The target was the bacterial RNA-binding protein KhpA: MSELKDLINYVSKALVDMPDHVEVNEIVGEQTTVIELKVDKSDLGKVIGKQGRTARALRTILNAASTKLKKRSVLEIIE

The starting nanobody, numbered sequentially like the target, was: EVQLVESGGGLVQPGGSLRLSCAASGFHIEYTSMSWVRQAPGKGLEWVAVIPALEDETDYVDSVKGRFTISRDNAKKSLYLQMNSLRAEDTAVYYCARGFFGPSNISPRGNYVRGQGTLVTVSS

Co-folded model of the target and the binder:
Amino acid sequence: MSELKDLINYVSKALVDMPDHVEVNEIVGEQTTVIELKVDKSDLGKVIGKQGRTARALRTILNAASTKLKKRSVLEIIE
Amino acid sequence: EVQLVESGGGLVQPGGSLRLSCAASGFHIEYTSMSWVRQAPGKGLEWVAVIPALEDETDYVDSVKGRFTISRDNAKKSLYLQMNSLRAEDTAVYYCARGFFGPSNISPRGNYVRGQGTLVTVSS
């Protein structure tokens, strides 16, 4: 359904050891869409990466996709 | 367990400044959007400011733009709100909150977390 939700879901499942525990929710506001990513606690480091480098890459990809769709979005990683 | 503790409130004269602090524990503040919300006496919650996770694009309610600055120190697990040029209408209990809250996104979500608040009174 949502391209942004599907994108984060696909990439996150590729990064983690427990992909069946990945949950992605989309909260659509009038100006900003929030993409909530929940992973198994043991996989938190895999989506964040050293010094947050992996999380920053995810956000960069999300921002680029959001720009194509003329939307503003933010990524929330939830434990 | 997740905890947020606000501090730095007090009584200040109009035109004055205060710096609010929020100590966070039990989660990785650097990967979560953090917000300040406030509640004036007898009123509902109003979103004040947000600092998004991993992005430094902050946002503010129009009434405080140019006067308030949200910031965080990820190493100290702390969130801050610098409030300048305070007005009587800024009088409220200020809460720090985990999550992104914009003008249209102040809503209860199952994992909504905020502290107990710190009172700011702007009065002569």

All structures and binding outcomes were computed predictions, not laboratory measurements.

The first step combined p.Gly26Asn, p.Tyr31Leu and p.Ser33Lys in CDR1. The starting design had no reliable placement on the target, so the old residues had no assignable contacts. If tested, the variant was expected to fall behind the start, which remained the running best. It was not reliably placed either, leaving no structural explanation.

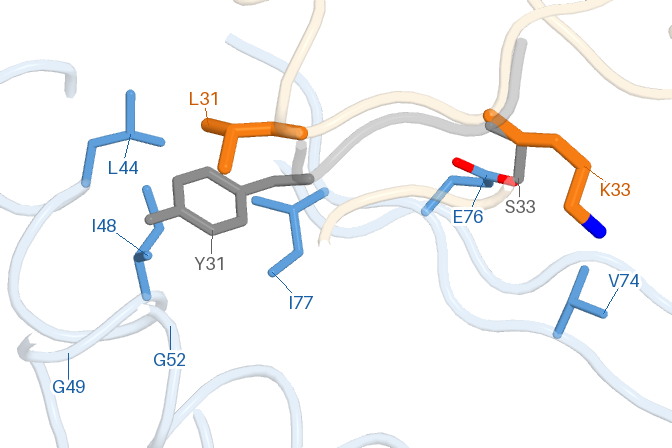
The changes p.Tyr31Leu and p.Ser33Lys near target Ile48, Gly52 and Glu76, with old side chains gray, new ones orange and target residues blue. Each close-up shows one of several predicted models, with close polar atoms joined by dashes; the text counts only contacts that most of the models share.

Next came p.Gly99Leu and p.Arg109Pro in CDR3, again at residues without known partners. The prediction was a probable impairment. Both changes would restrict the loop's backbone, but with the binding mode still unresolved, that explanation was only a guess.

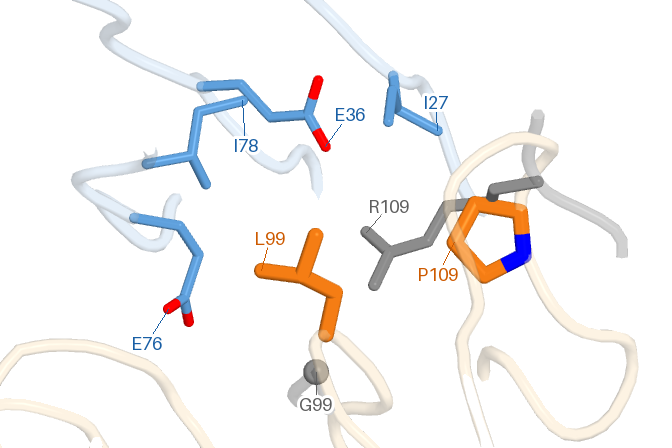
The changes p.Arg109Pro and p.Gly99Leu near target Ile27, Glu36 and Glu76, with the old binder laid onto the new pose.

The third step paired p.Glu57Asp in CDR2 with p.Arg109Asn, shortening an acid and removing a positive charge. Predicted affinity came out about even with the running best, and the pair was dropped. No trustworthy contacts emerged.

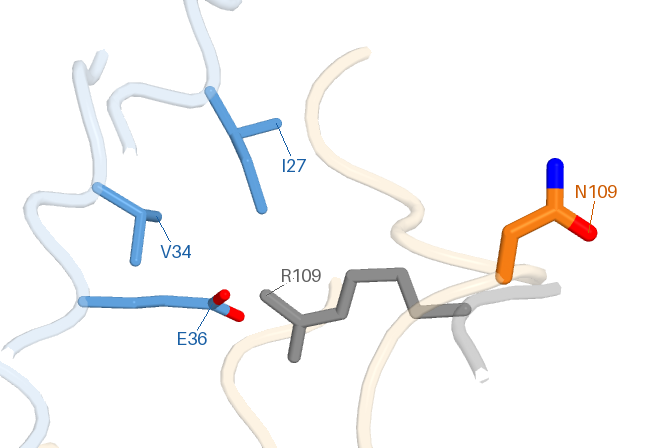
The change p.Arg109Asn near target Ile27, Val34 and Glu36.

Then p.Ala53Ser in CDR2 and p.Ser104Asn in CDR3 were made on the same unplaced design. Modelled affinity stood roughly level with that of the running best. Ser53 hydrogen-bonded to target Arg59 and Asn104 to target Glu30, but these bonds brought no evident advantage, and neither change was kept.

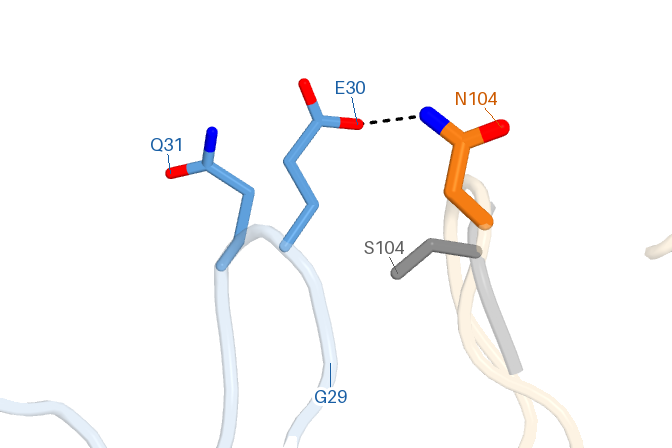
The change p.Ser104Asn beside target Gly29, Glu30 and Gln31.

The fifth step introduced p.Phe100Tyr and p.Gly110Lys at CDR3 positions whose contacts were likewise unknown. This variant was expected to come out ahead in a test, and it became the running best. Tyr100 lay against target Thr32, Val34 and Val74 and hydrogen-bonded to target Arg72, while Lys110 found no consistent partner. An aromatic ring with a polar tip plausibly suited valines bordered by arginine, although the two changes were not separated.

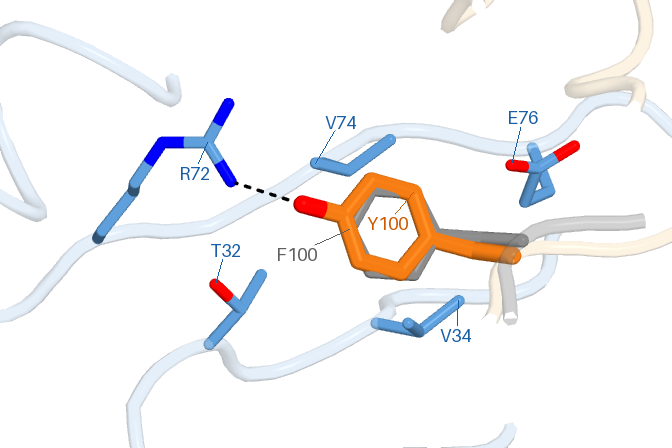
The change p.Phe100Tyr among target Thr32, Val34, Arg72 and Val74.

On that background came p.Ser33Leu, p.Pro52Met and p.Arg109Leu. Ser33 had bonded to target Glu76 through backbone and side chain, Pro52 had no stable contact, and Arg109 had rested on target Ile27. The computed result was a probable wash, and the running best stayed. The binder shifted: Leu33 kept the backbone bond and met target Val34 and Glu76, Met52 reached target Val74, and Leu109 moved to target Asn25 and Glu36. Tyr100 lost its packing, which may have cancelled the gains.

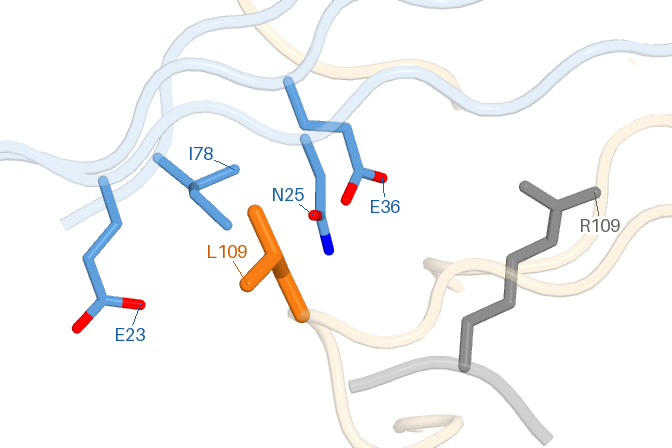
The change p.Arg109Leu near target Asn25 and Glu36, with the old binder laid onto the new pose.

The seventh step, p.Glu55Asp with p.Pro108Arg, altered two residues that had no lasting hold on the target. Predicted affinity came out ahead of the running best, and both were carried forward. Asp55 remained unengaged, but Arg108 hydrogen-bonded to the backbone of target Val28. Binder Tyr31, Ala53 and Leu54 also gained contacts with target Ala55, Glu76 and Arg59, respectively. The arginine's reach to a target strand seemed the likelier cause, though it was not tried alone.

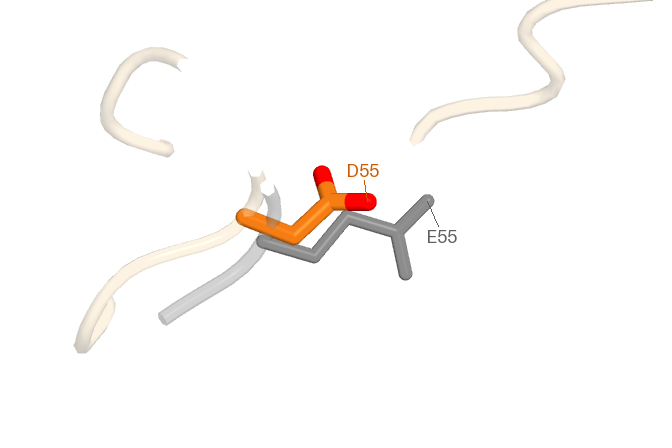
The change p.Glu55Asp, with no target residue close enough to draw.

In CDR1, p.His28Phe and p.Tyr31Asn followed. His28 had touched target Leu44, and Tyr31 had covered target Ile48, Gly52 and Ala55 while pairing backbones with target Ile77. Computed affinity stood far below that of the running best, and the binder could no longer be placed with confidence. Asparagine was probably too small and polar for that helical surface, though Phe28 may have contributed.

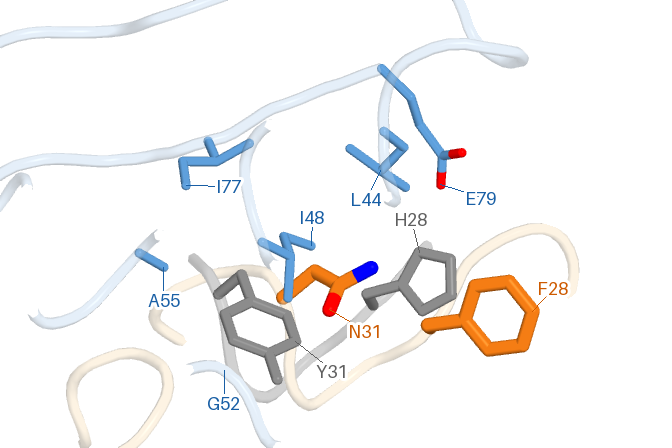
The changes p.Tyr31Asn and p.His28Phe near target Leu44, Ile48, Gly52 and Ala55.

The ninth step was p.Ser33His alone, replacing a serine that touched and hydrogen-bonded to target Glu76. If tested, the variant was expected to trail the running best. His33 still touched the glutamate but lacked the bond, and binder Tyr31 lost its backbone pairing with target Ile77. The rigid ring may have displaced its neighbors. Size alone was a doubtful explanation, since leucine had been tolerated alongside other changes in a shifted pose.

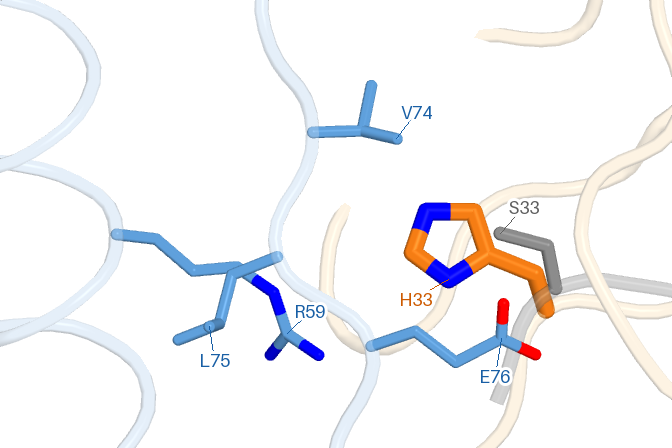
The change p.Ser33His near target Val74, Leu75 and Glu76.

Next were p.Arg98Trp and p.Tyr100Trp. Arg98 had only grazed target Ile78, whereas Tyr100 had occupied the valine patch and bonded to target Arg72 and Glu76. The prediction was a probable impairment, and a large one. No dependable pose survived, perhaps because the larger indole could not reproduce tyrosine's fit and hydroxyl bond, though either tryptophan could have been responsible.

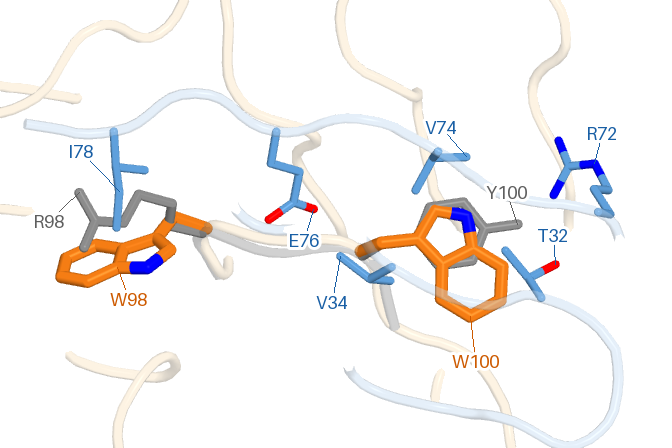
The changes p.Tyr100Trp and p.Arg98Trp near target Val34, Arg72 and Ile78, with the variant laid onto the earlier pose.

The eleventh step combined p.Tyr31Thr, p.Leu54Ile and p.Ser104Lys. Tyr31 had sat against target Ile48, Gly52 and Ala55, Leu54 against target Ala55, Arg56 and Arg59, and Ser104 against target Glu30. Modelled affinity came out far behind the running best, and the placement became uncertain. Losing the Tyr31 ring was again a reasonable suspect, but the three changes could not be disentangled.

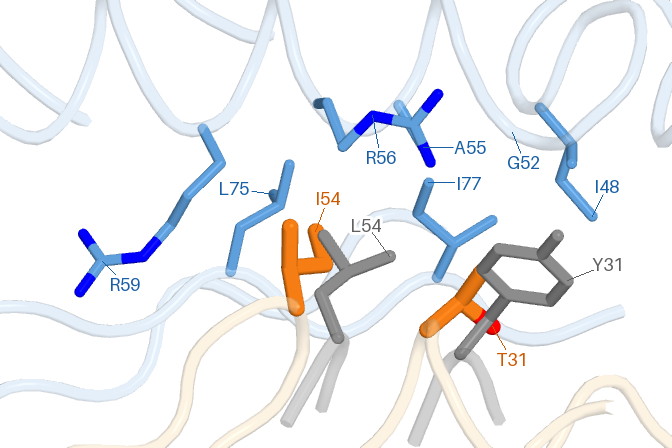
The changes p.Tyr31Thr and p.Leu54Ile near target Ile48, Ala55, Arg56 and Arg59.

The single change p.Tyr100Gln then replaced the ring that lay on target Thr32, Val34 and Val74 and bonded to target Arg72. Predicted affinity stood far below that of the running best, with no credible binding mode. Glutamine could offer hydrogen bonds but no broad nonpolar face, suggesting that polarity alone was insufficient here.

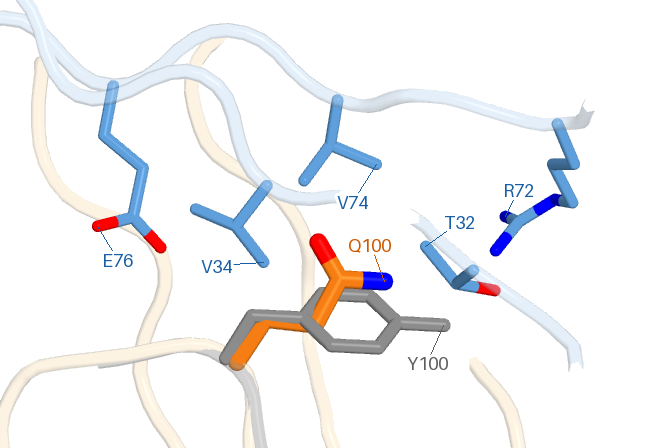
The change p.Tyr100Gln near target Val34, Arg72 and Val74, with the variant laid onto the earlier pose.

The thirteenth step brought p.Pro52Glu, p.Leu54Glu and p.Arg109Ser. Pro52 had brushed target Val74, Leu54 had lain along the target helix bearing Arg56 and Arg59, and Arg109 had touched target Ile27 and formed a salt bridge with target Glu76. The variant was expected to beat the running best if tested, and all three changes were kept. Glu52 formed a salt bridge with target Arg72, Glu54 bridged to target Arg56 and Arg59 while still packing against them, and Ser109 hydrogen-bonded to target Glu36. Binder Phe27 and His28 also engaged target Glu79. Matching acids to the arginines probably helped, though no change was isolated.

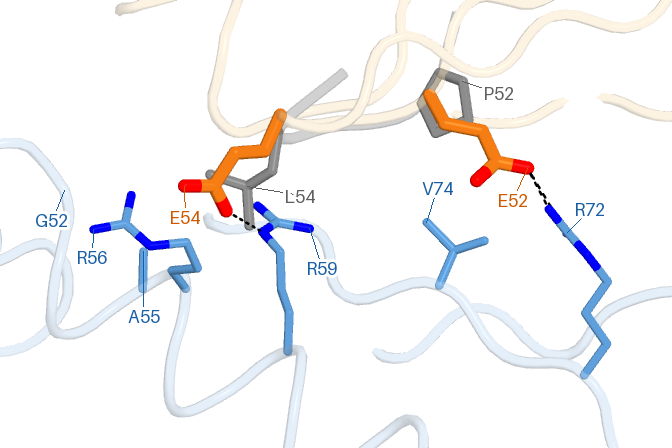
The changes p.Leu54Glu and p.Pro52Glu near target Arg56, Arg59 and Arg72.

Then p.Phe101Leu altered a CDR3 residue without a persistent target contact. The computed verdict was a probable improvement, making this the running best. Leu101 had no regular partner either, but Tyr31 gained contacts with target Gln51 and Gly52, and Asn105 with target Ile27, while Asn111 lost a bond to target Glu36. The effect was presumably indirect, perhaps through the loop's shape.

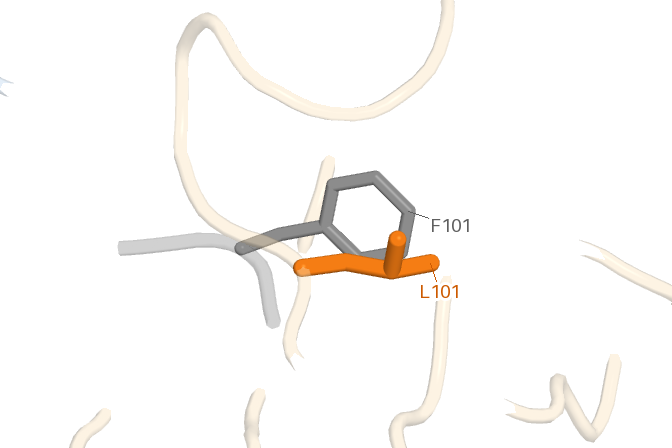
The change p.Phe101Leu, with no target residue near enough to show.

The fifteenth step applied p.Ser33His to this newer background, where the serine held target Glu76 through both backbone and hydroxyl. Predicted affinity came out far behind the running best. His33 kept the backbone bond, but its side chain bonded to the backbone of target Leu75 instead. Binder Arg98 and Arg108 lost bonds to target Glu79 and Asn25, respectively, again suggesting that accommodating the ring disturbed other contacts.

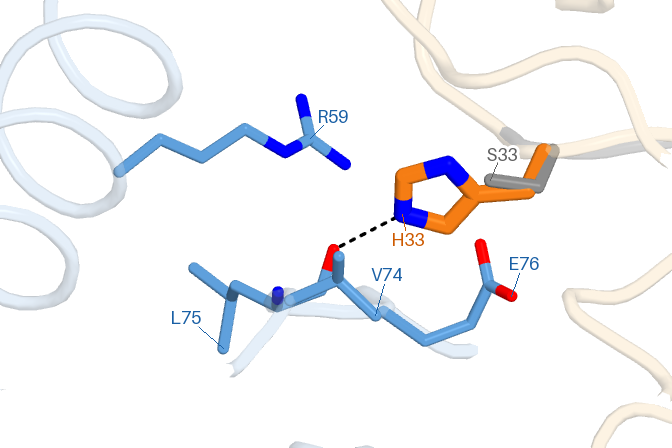
The change p.Ser33His beside target Arg59, Leu75 and Glu76.

Next, p.Ser33His was paired with p.Ser104Glu, replacing the serine bonded to target Glu76 and another that by then had no steady partner. Modelled affinity stood far below that of the running best. His33 again bonded to target Leu75, and Glu104 merely skimmed target Ile27, Gly29, Thr32 and Val34. Binder Thr32 lost its bond to target Glu76, and Glu54 its bridge to target Arg56. Given the preceding step, histidine alone could have explained the result.

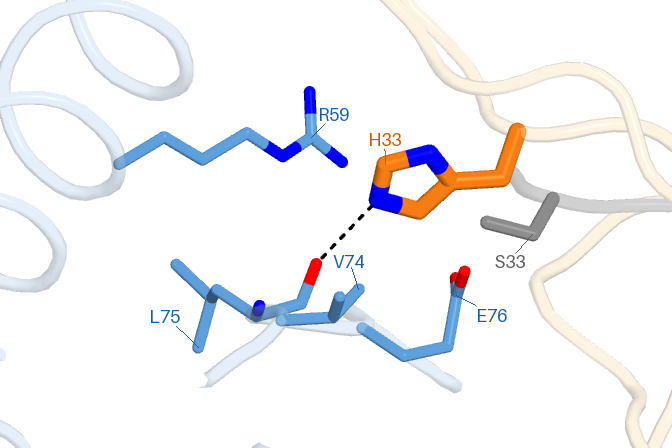
The change p.Ser33His with target Arg59, Val74, Leu75 and Glu76.

The seventeenth step combined p.Thr32Tyr, p.Ser107Gly and p.Lys110Pro. Binder Thr32 had bonded to target Glu76, Ser107 had been unengaged, and Lys110 had touched target Asn25 and made a backbone bond to target Glu36. The prediction was a probable impairment of large size. Tyr32 made only glancing contacts with target Leu44, Ile48 and Ile77, Pro110 held nothing, and binder Phe27 and His28 released target Glu79. Tyrosine's bulk and proline's missing amide hydrogen were both plausible causes.

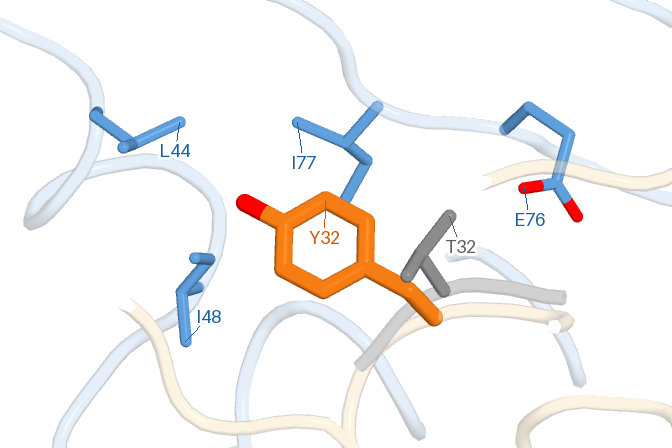
The change p.Thr32Tyr near target Leu44, Ile48, Glu76 and Ile77.

The best design overall came from the fourteenth step and carried p.Pro52Glu, p.Leu54Glu, p.Glu55Asp, p.Phe100Tyr, p.Phe101Leu, p.Pro108Arg, p.Arg109Ser and p.Gly110Lys. It had a confidently modelled interface and was predicted to bind far better than the start.

Its sequence was: EVQLVESGGGLVQPGGSLRLSCAASGFHIEYTSMSWVRQAPGKGLEWVAVIEAEDDETDYVDSVKGRFTISRDNAKKSLYLQMNSLRAEDTAVYYCARGYLGPSNISRSKNYVRGQGTLVTVSS

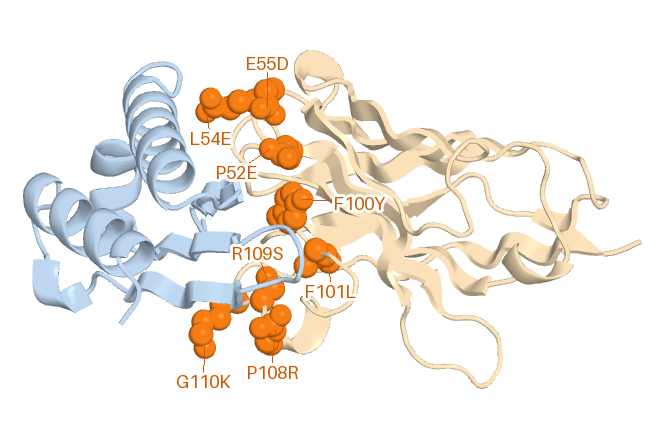
The whole final complex, with the target pale blue, the binder pale orange and side chains differing from the start as orange spheres.

The predictions favored two binder tyrosines: Tyr100 on target Val34 and Val74 with its hydroxyl at target Arg72, and Tyr31 against target Ile48, Gln51 and Gly52. They favored small hydroxyl side chains at binder positions 32 and 33 to meet target Glu76, and acids at 52 and 54 to meet target Arg72, Arg56 and Arg59. In CDR3 they preferred leucine to phenylalanine at 101, and retained Arg108, Ser109 and Lys110, which hydrogen-bonded along the target's strands at Asn25, Val28 and Glu36. The clearest things to avoid were histidine at binder position 33 and glutamine at 100, each disfavored alone. Replacing binder Tyr31, or introducing Tyr32, Trp98, Trp100 or Pro110, also looked unfavorable, though only on the evidence of combined changes.